Biochemist: The site on this bacterial winged helix-turn-helix transcriptional regulator mixes greasy side chains with polar and charged ones. How can a minibinder cover the former without stranding the latter away from water?

The target: MAVPEPKTSNGRVRETEDALDIGNMLTQTARAYRQAVNAEIAQNGVTIRQSQVLGWLQKNGNLSQIQLARLLRIKPATLSGVLERMERDGLILRVADRSDGRRKMIGLNQCGEELAEVVVECSVRARLIAEHGLSPVEIETLREFLKRIIKNLSDH

The starting binder: MSERDRLIMLALMQIQGGQYTPEQIERFASLMDAHRNGEISSAEFDRRLDAWMDEVDAEDERRRQ

Folding the sequences together gives this model.
Amino acid sequence: MAVPEPKTSNGRVRETEDALDIGNMLTQTARAYRQAVNAEIAQNGVTIRQSQVLGWLQKNGNLSQIQLARLLRIKPATLSGVLERMERDGLILRVADRSDGRRKMIGLNQCGEELAEVVVECSVRARLIAEHGLSPVEIETLREFLKRIIKNLSDH
Amino acid sequence: MSERDRLIMLALMQIQGGQYTPEQIERFASLMDAHRNGEISSAEFDRRLDAWMDEVDAEDERRRQ
Repeated sequence: MAVPEPKTSNGRVRETEDALDIGNMLTQTARAYRQAVNAEIAQNGVTIRQSQVLGWLQKNGNLSQIQLARLLRIKPATLSGVLERMERDGLILRVADRSDGRRKMIGLNQCGEELAEVVVECSVRARLIAEHGLSPVEIETLREFLKRIIKNLSDH
Repeated sequence: MSERDRLIMLALMQIQGGQYTPEQIERFASLMDAHRNGEISSAEFDRRLDAWMDEVDAEDERRRQ
């Protein structure tokens, strides 16, 4: 039976035996967090691309298809397929801009706005899962550590 | 800004997968508030939105270098 060493004496991880450094911990945490958010959204029958469209329209209001494609950083042809499905599913409205026939405005209808709210709730639920068992002080301390790490890594 | 608006912004940032920095999103939010509050016209909002997207593209290009 091995006697565990203190974590700070030689850098060894205690009984978990997970010795990932901070860089790998950040990478794995980001992956796990993204997966949790995606799982919450998928349980509601929404794809990630649909959730992105819903989010921008919820925040901004009506946007042109060109603006949306640019905001999502995807090709217009890719967005067109996403929007066709969303329109078929009754989530968005297309309004032709009569002053510019090339500018098609996209907006949420009531069902789309309701689904956008569900997506916000999914984001909140994922955060609560991630923070389970952490005190408010621990969460704030973690936030401050992450801010400092980001600052240290930014422009030099 | 309401708690609801804050939660919407946080969710948007998360769902975009880190494609935008917090500073970029905050500038977008300020632009939105100005339009919503009647401080700028819809035409001015469109122009500033396009400018914001150009700024983001330029900022991201510098970071990739």

Structural biologist: We can compare variants with the parent sequence, the best design so far. All structures and binding changes are computed, not measured, and reflect how convincing each predicted interface looks.

Biochemist: What do D5S and Q14D do together?

Structural biologist: The predicted effect is positive, and both are carried forward. In the binder's first helix, Ser5 hydrogen-bonds to target Lys59, which Asp5 only grazes. Asp14 keeps glutamine's contacts with target Tyr33 and Val37, adding hydrogen bonds to Tyr33 and Ser123 and a salt bridge to Arg127. Either replacement could be responsible.

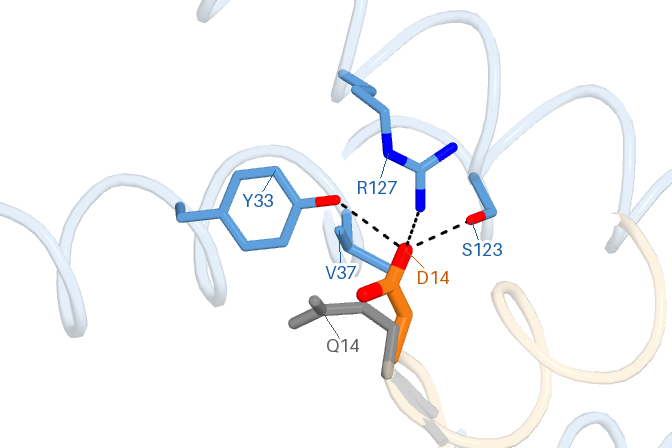
Q14D beside target Tyr33, Val37, Ser123 and Arg127, with the old side chain gray, the new orange and target residues blue. Each close-up shows one of several predicted models, with close polar atoms joined by dashes; the description keeps to bonds found in a majority of the models.

Biochemist: And Q16K with F28M?

Structural biologist: The computed effect is neutral, so the parent sequence stays. Lys16, like glutamine, hardly reaches target Gln52. Met28, in the second helix, gains target Trp56 and Leu71, but contacts lost elsewhere may offset that.

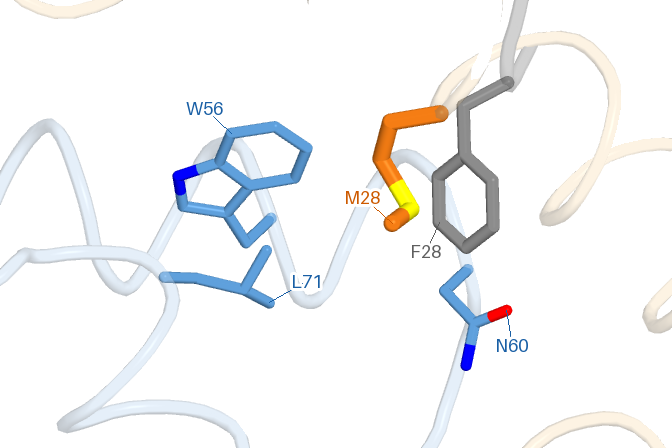
F28M with target Trp56, Asn60 and Leu71.

Biochemist: What about D14S and M32R?

Structural biologist: That is computed to be strongly unfavorable, with no reliable placement of the binder. Serine would forfeit Asp14's salt bridge, while arginine would put positive charge where Met32 meets target Lys59. Both explanations are inferences.

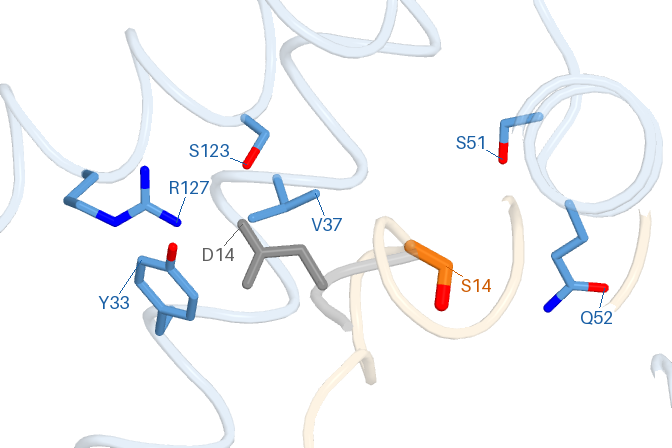
D14S overlaid on the parent pose, near target Tyr33, Val37, Ser123 and Arg127.

Biochemist: How does L12A fare?

Structural biologist: Its predicted effect is strongly negative. Binder Leu12 lies against target Gly55, Trp56 and Lys59, whereas alanine holds no lasting contact. A methyl group is probably too short to fill that space.

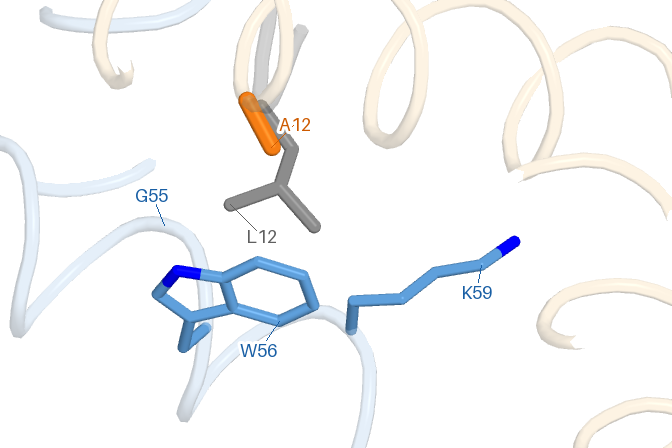
L12A with target Gly55, Trp56 and Lys59.

Biochemist: L7K with D46Y?

Structural biologist: The pair is computed to be very unfavorable. Lys7 contacts target Val120 and Val124 more than leucine does, but brings charge to a greasy patch. In the third helix, Tyr46 reaches target Asn62 and Met105, giving up aspartate's hydrogen bond to Gln67 and salt bridge to Arg103. The new contacts apparently don't compensate.

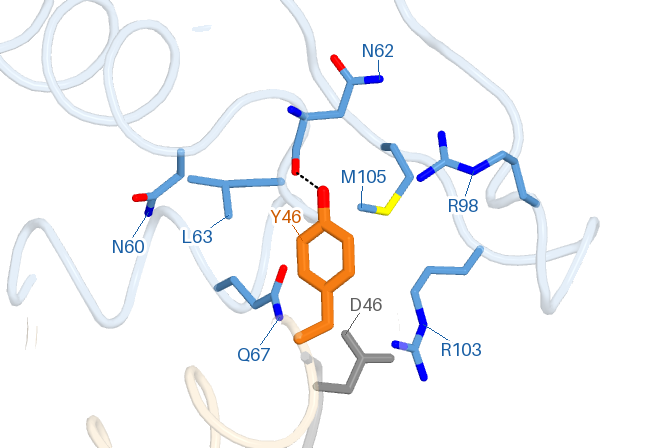
D46Y among target Asn62, Gln67, Arg103 and Met105.

Biochemist: What happens with Y20F and R36N?

Structural biologist: A large negative effect is predicted. In the binder's loop, Phe20 keeps target Trp56 and Leu71, but loses Arg73 and tyrosine's hydrogen bond to the Leu71 backbone. Asn36 drops arginine's hydrogen bonds to the target backbone at Gln58 and Asn60, and its salt bridge to Glu113.

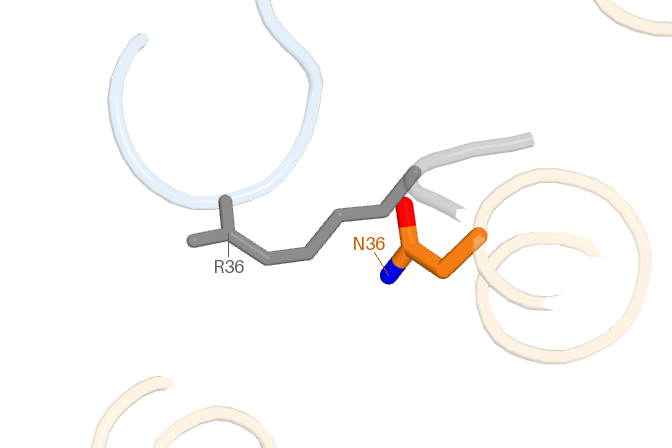
R36N, with the old binder overlaid on the new pose and no target residue close enough to draw.

Biochemist: And Q16L with S42N?

Structural biologist: Essentially no change is predicted, and neither is kept. Leu16 settles against target Gln52 and Trp56, which glutamine largely misses, to no evident benefit. Asn42 preserves serine's hydrogen bond to target Asp97.

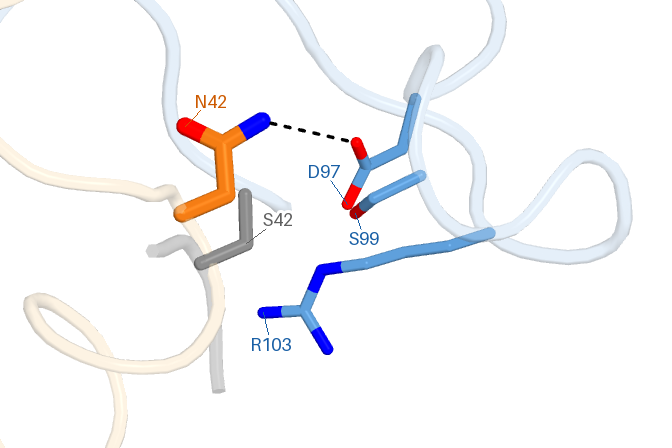
S42N near target Asp97, Ser99 and Arg103.

Biochemist: Y20W plus D57W?

Structural biologist: This variant is computed to be highly unfavorable. Trp20 still touches target Trp56 and Leu71 but lacks tyrosine's backbone hydrogen bond. Trp57 rests against target Arg70 and Arg73, where aspartate forms salt bridges. Aromatic bulk seems a poor substitute for this polar pairing.

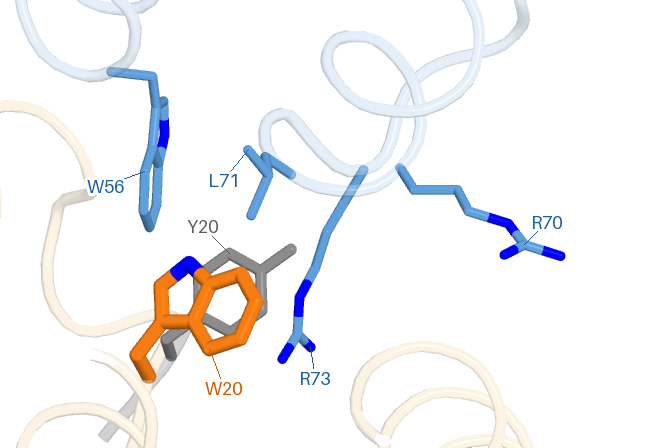
Y20W with target Trp56, Arg70, Leu71 and Arg73.

Biochemist: What of D33S and D50E?

Structural biologist: The predicted effect is sharply negative. Ser33 loses aspartate's salt bridge to target Lys59. Glu50 keeps its charge, yet only brushes target Arg70, the partner of Asp50. This pair alone cannot tell us which loss matters.

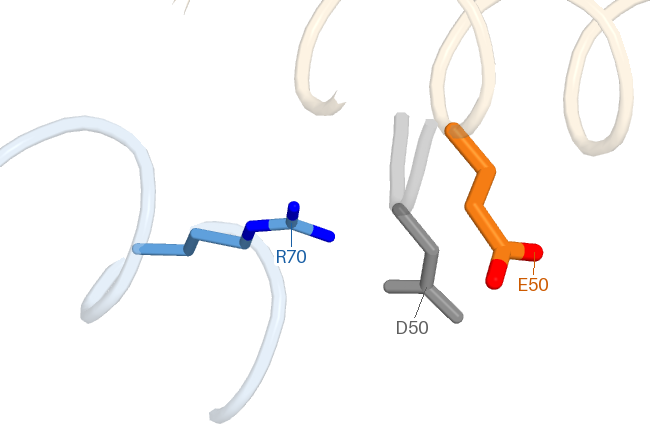
D50E beside target Arg70.

Biochemist: R4L with D14M?

Structural biologist: That is computed to be severely unfavorable, and the binder's position becomes uncertain. Nonpolar side chains cannot reproduce Arg4's salt bridge to target Glu117, or Asp14's bonds to target Tyr33, Ser123 and Arg127. Removing Asp14 again accompanies a collapse, though again with another replacement.

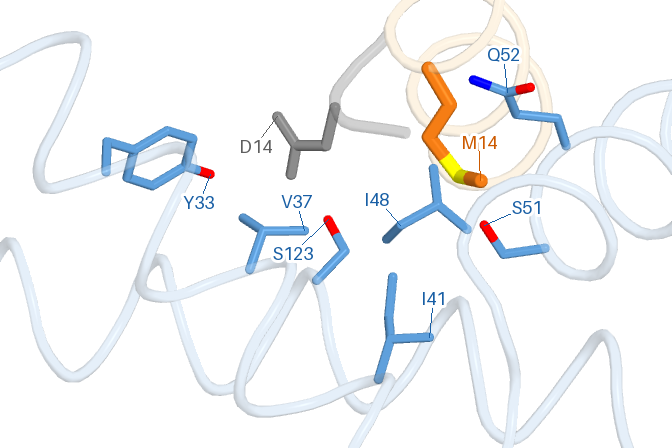
D14M overlaid on the parent pose, near target Tyr33, Val37 and Ser123.

Biochemist: And Y20N with D46S?

Structural biologist: The effect is predicted to be strongly negative. Asn20 abandons tyrosine's contacts with target Trp56 and Leu71 and merely skims Arg73. Ser46 still hydrogen-bonds to target Gln67 but has no charge for Arg103.

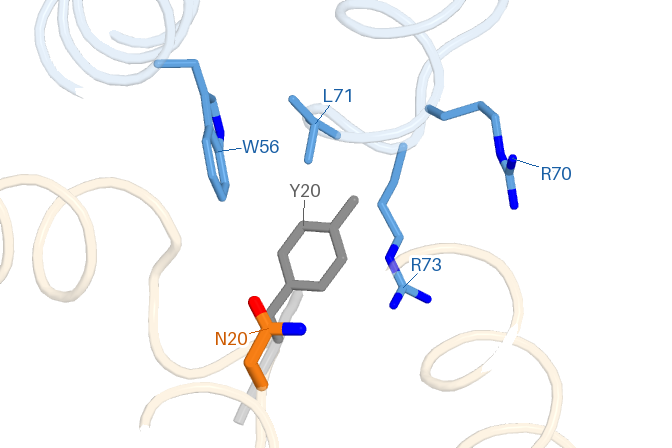
Y20N with target Trp56, Arg70, Leu71 and Arg73.

Biochemist: What does L49T do?

Structural biologist: It is computed to be unfavorable by a wide margin. Leu49, in the binder's third helix, covers target Gln67 and Leu71, while threonine scarcely reaches Gln67. This spot probably needs a larger hydrophobic group.

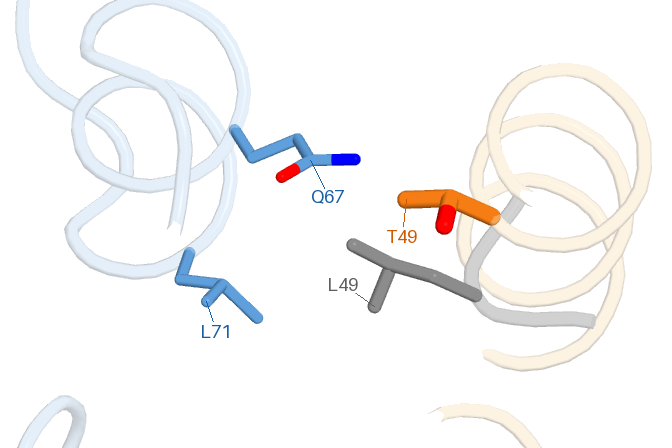
L49T with target Gln67 and Leu71.

Biochemist: How about I15V with L49F?

Structural biologist: The predicted effect is positive, and both enter the parent sequence. Val15 keeps the backbone hydrogen bond to target Gln52 and trades Val119 for Ser51. Phe49 retains target Gln67 and Leu71 and extends to Arg70. That fits a preference for bulk at binder position 49, although valine may contribute too.

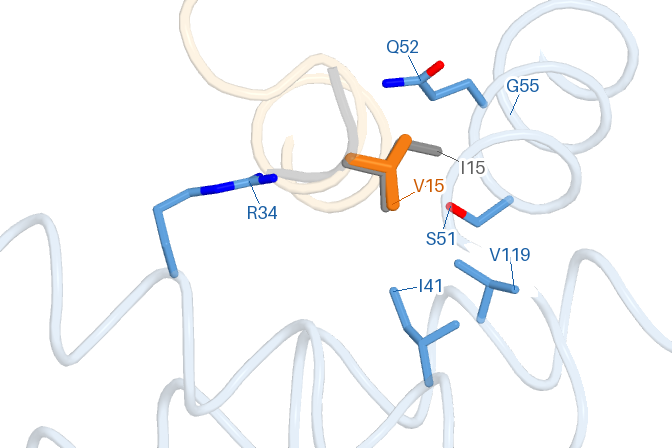
I15V near target Ser51, Gln52 and Val119.

Biochemist: And M32S?

Structural biologist: This is computed to be favorable, and is carried forward. Methionine lies against target Trp56, Lys59 and Asn60. Serine contacts only Asn60 but hydrogen-bonds to it, as binder His35 lets go and binder Phe28 moves against it. A small polar group appears to suit that amide.

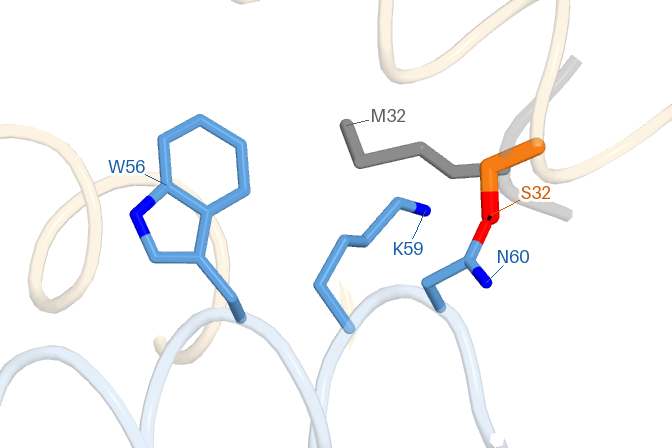
M32S with target Trp56, Lys59 and Asn60.

Biochemist: What about L12T?

Structural biologist: Here the predicted effect is negative. Threonine keeps target Trp56 but loses leucine's contacts with Gly55 and Lys59, presumably through shorter reach.

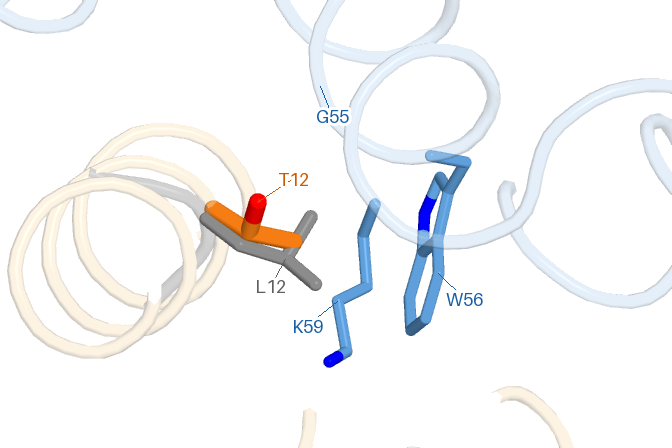
L12T with target Gly55, Trp56 and Lys59.

Biochemist: And L12Y?

Structural biologist: It too is computed to be unfavorable. Of leucine's three target partners, tyrosine retains only Gly55. With alanine and threonine also falling short, shape seems to matter as well as size.

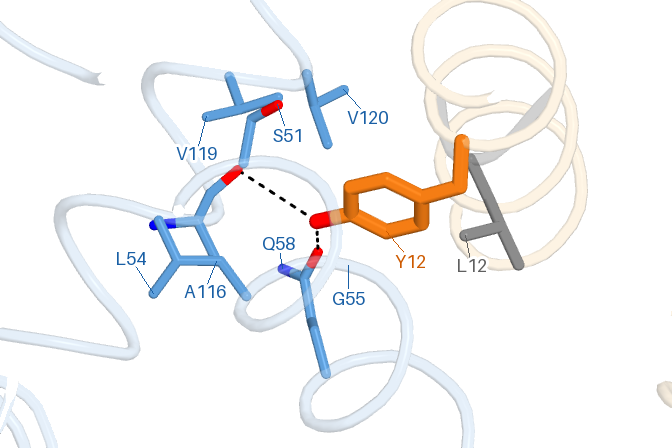
L12Y near target Ser51, Gly55, Gln58 and Val119.

Biochemist: M53Q with D57K?

Structural biologist: The predicted effect is negligible, so the parent sequence stands. Gln53 touches target Arg70 as methionine does. Lys57 loses aspartate's salt bridges to target Arg70 and Arg73, which therefore look dispensable here, perhaps offset by new hydrogen bonds from binder Gln19 and Tyr20.

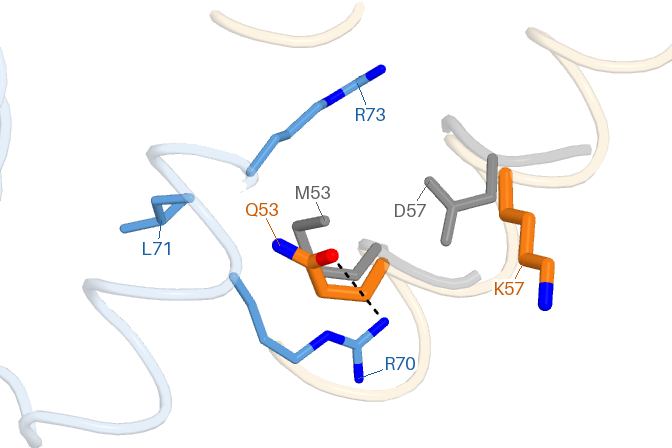
M53Q and D57K with target Arg70, Leu71 and Arg73.

Biochemist: What follows from Q16Y and R36N?

Structural biologist: A negative effect is predicted. Tyr16 goes well beyond glutamine, contacting target Gln52, Trp56 and Leu72 and hydrogen-bonding to Trp56 and the Leu71 backbone. But binder Tyr20 loses its packing against that leucine, and Asn36 swaps arginine's bonds to the target backbone at Gln58 and Lys59 for one at Asn60. Crowding or shortened reach could explain it.

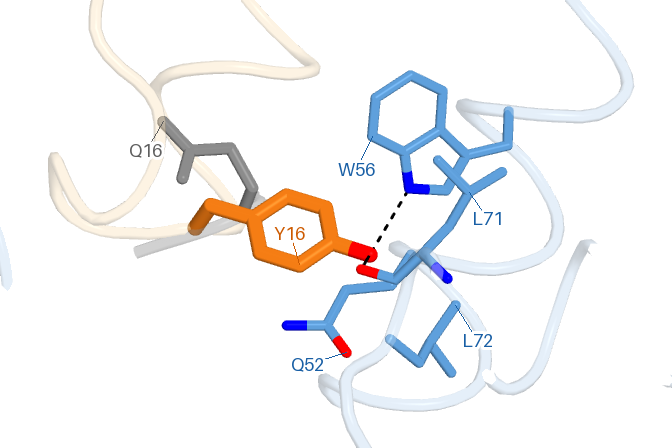
Q16Y among target Gln52, Trp56, Leu71 and Leu72.

Biochemist: And D50E alone?

Structural biologist: It is computed to be neutral, and is not kept. Glutamate preserves aspartate's salt bridge to target Arg70. That casts suspicion on D33S in the earlier pair, though the parent sequence has since changed.

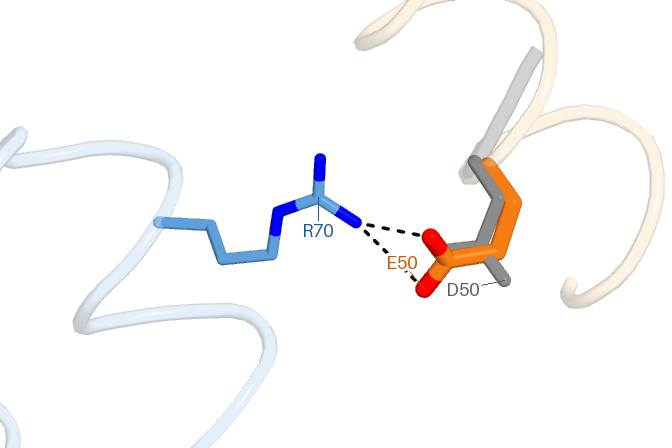
D50E with target Arg70.

Biochemist: Which design is best overall?

Structural biologist: The one carrying D5S, Q14D, I15V, M32S and L49F. Its predicted interface is confident and far more favorable than the starting one.

Its sequence: MSERSRLIMLALMDVQGGQYTPEQIERFASLSDAHRNGEISSAEFDRRFDAWMDEVDAEDERRRQ

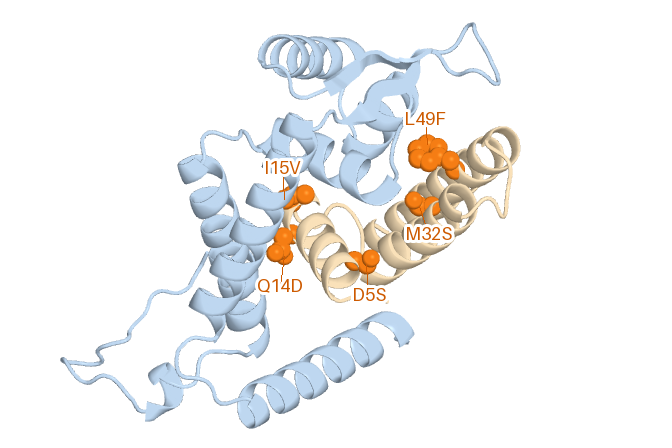
The final complex, target pale blue and binder pale orange, with side chains that differ from the start as orange spheres.

Biochemist: So what does this target want from a binder?

Structural biologist: The predictions favor fitted hydrophobic groups bordered by polar partners. The clearest cases are binder Leu12 against target Gly55, Trp56 and Lys59, a large hydrophobe such as Phe49 over target Gln67 and Leu71, and a small polar Ser32 at target Asn60.

Paired replacements suggest, less firmly, keeping binder Asp14 for target Tyr33 and Ser123, Tyr20 for Trp56 and the Leu71 backbone, Arg36 for the backbone around Gln58, and Asp33 and Asp46 for Lys59 and Arg103. Binder positions 50, 53 and 57 look more forgiving.

The predictions argue against shrinking binder positions 12 or 49, putting tyrosine at 12, or giving up those polar partners merely to add contacts.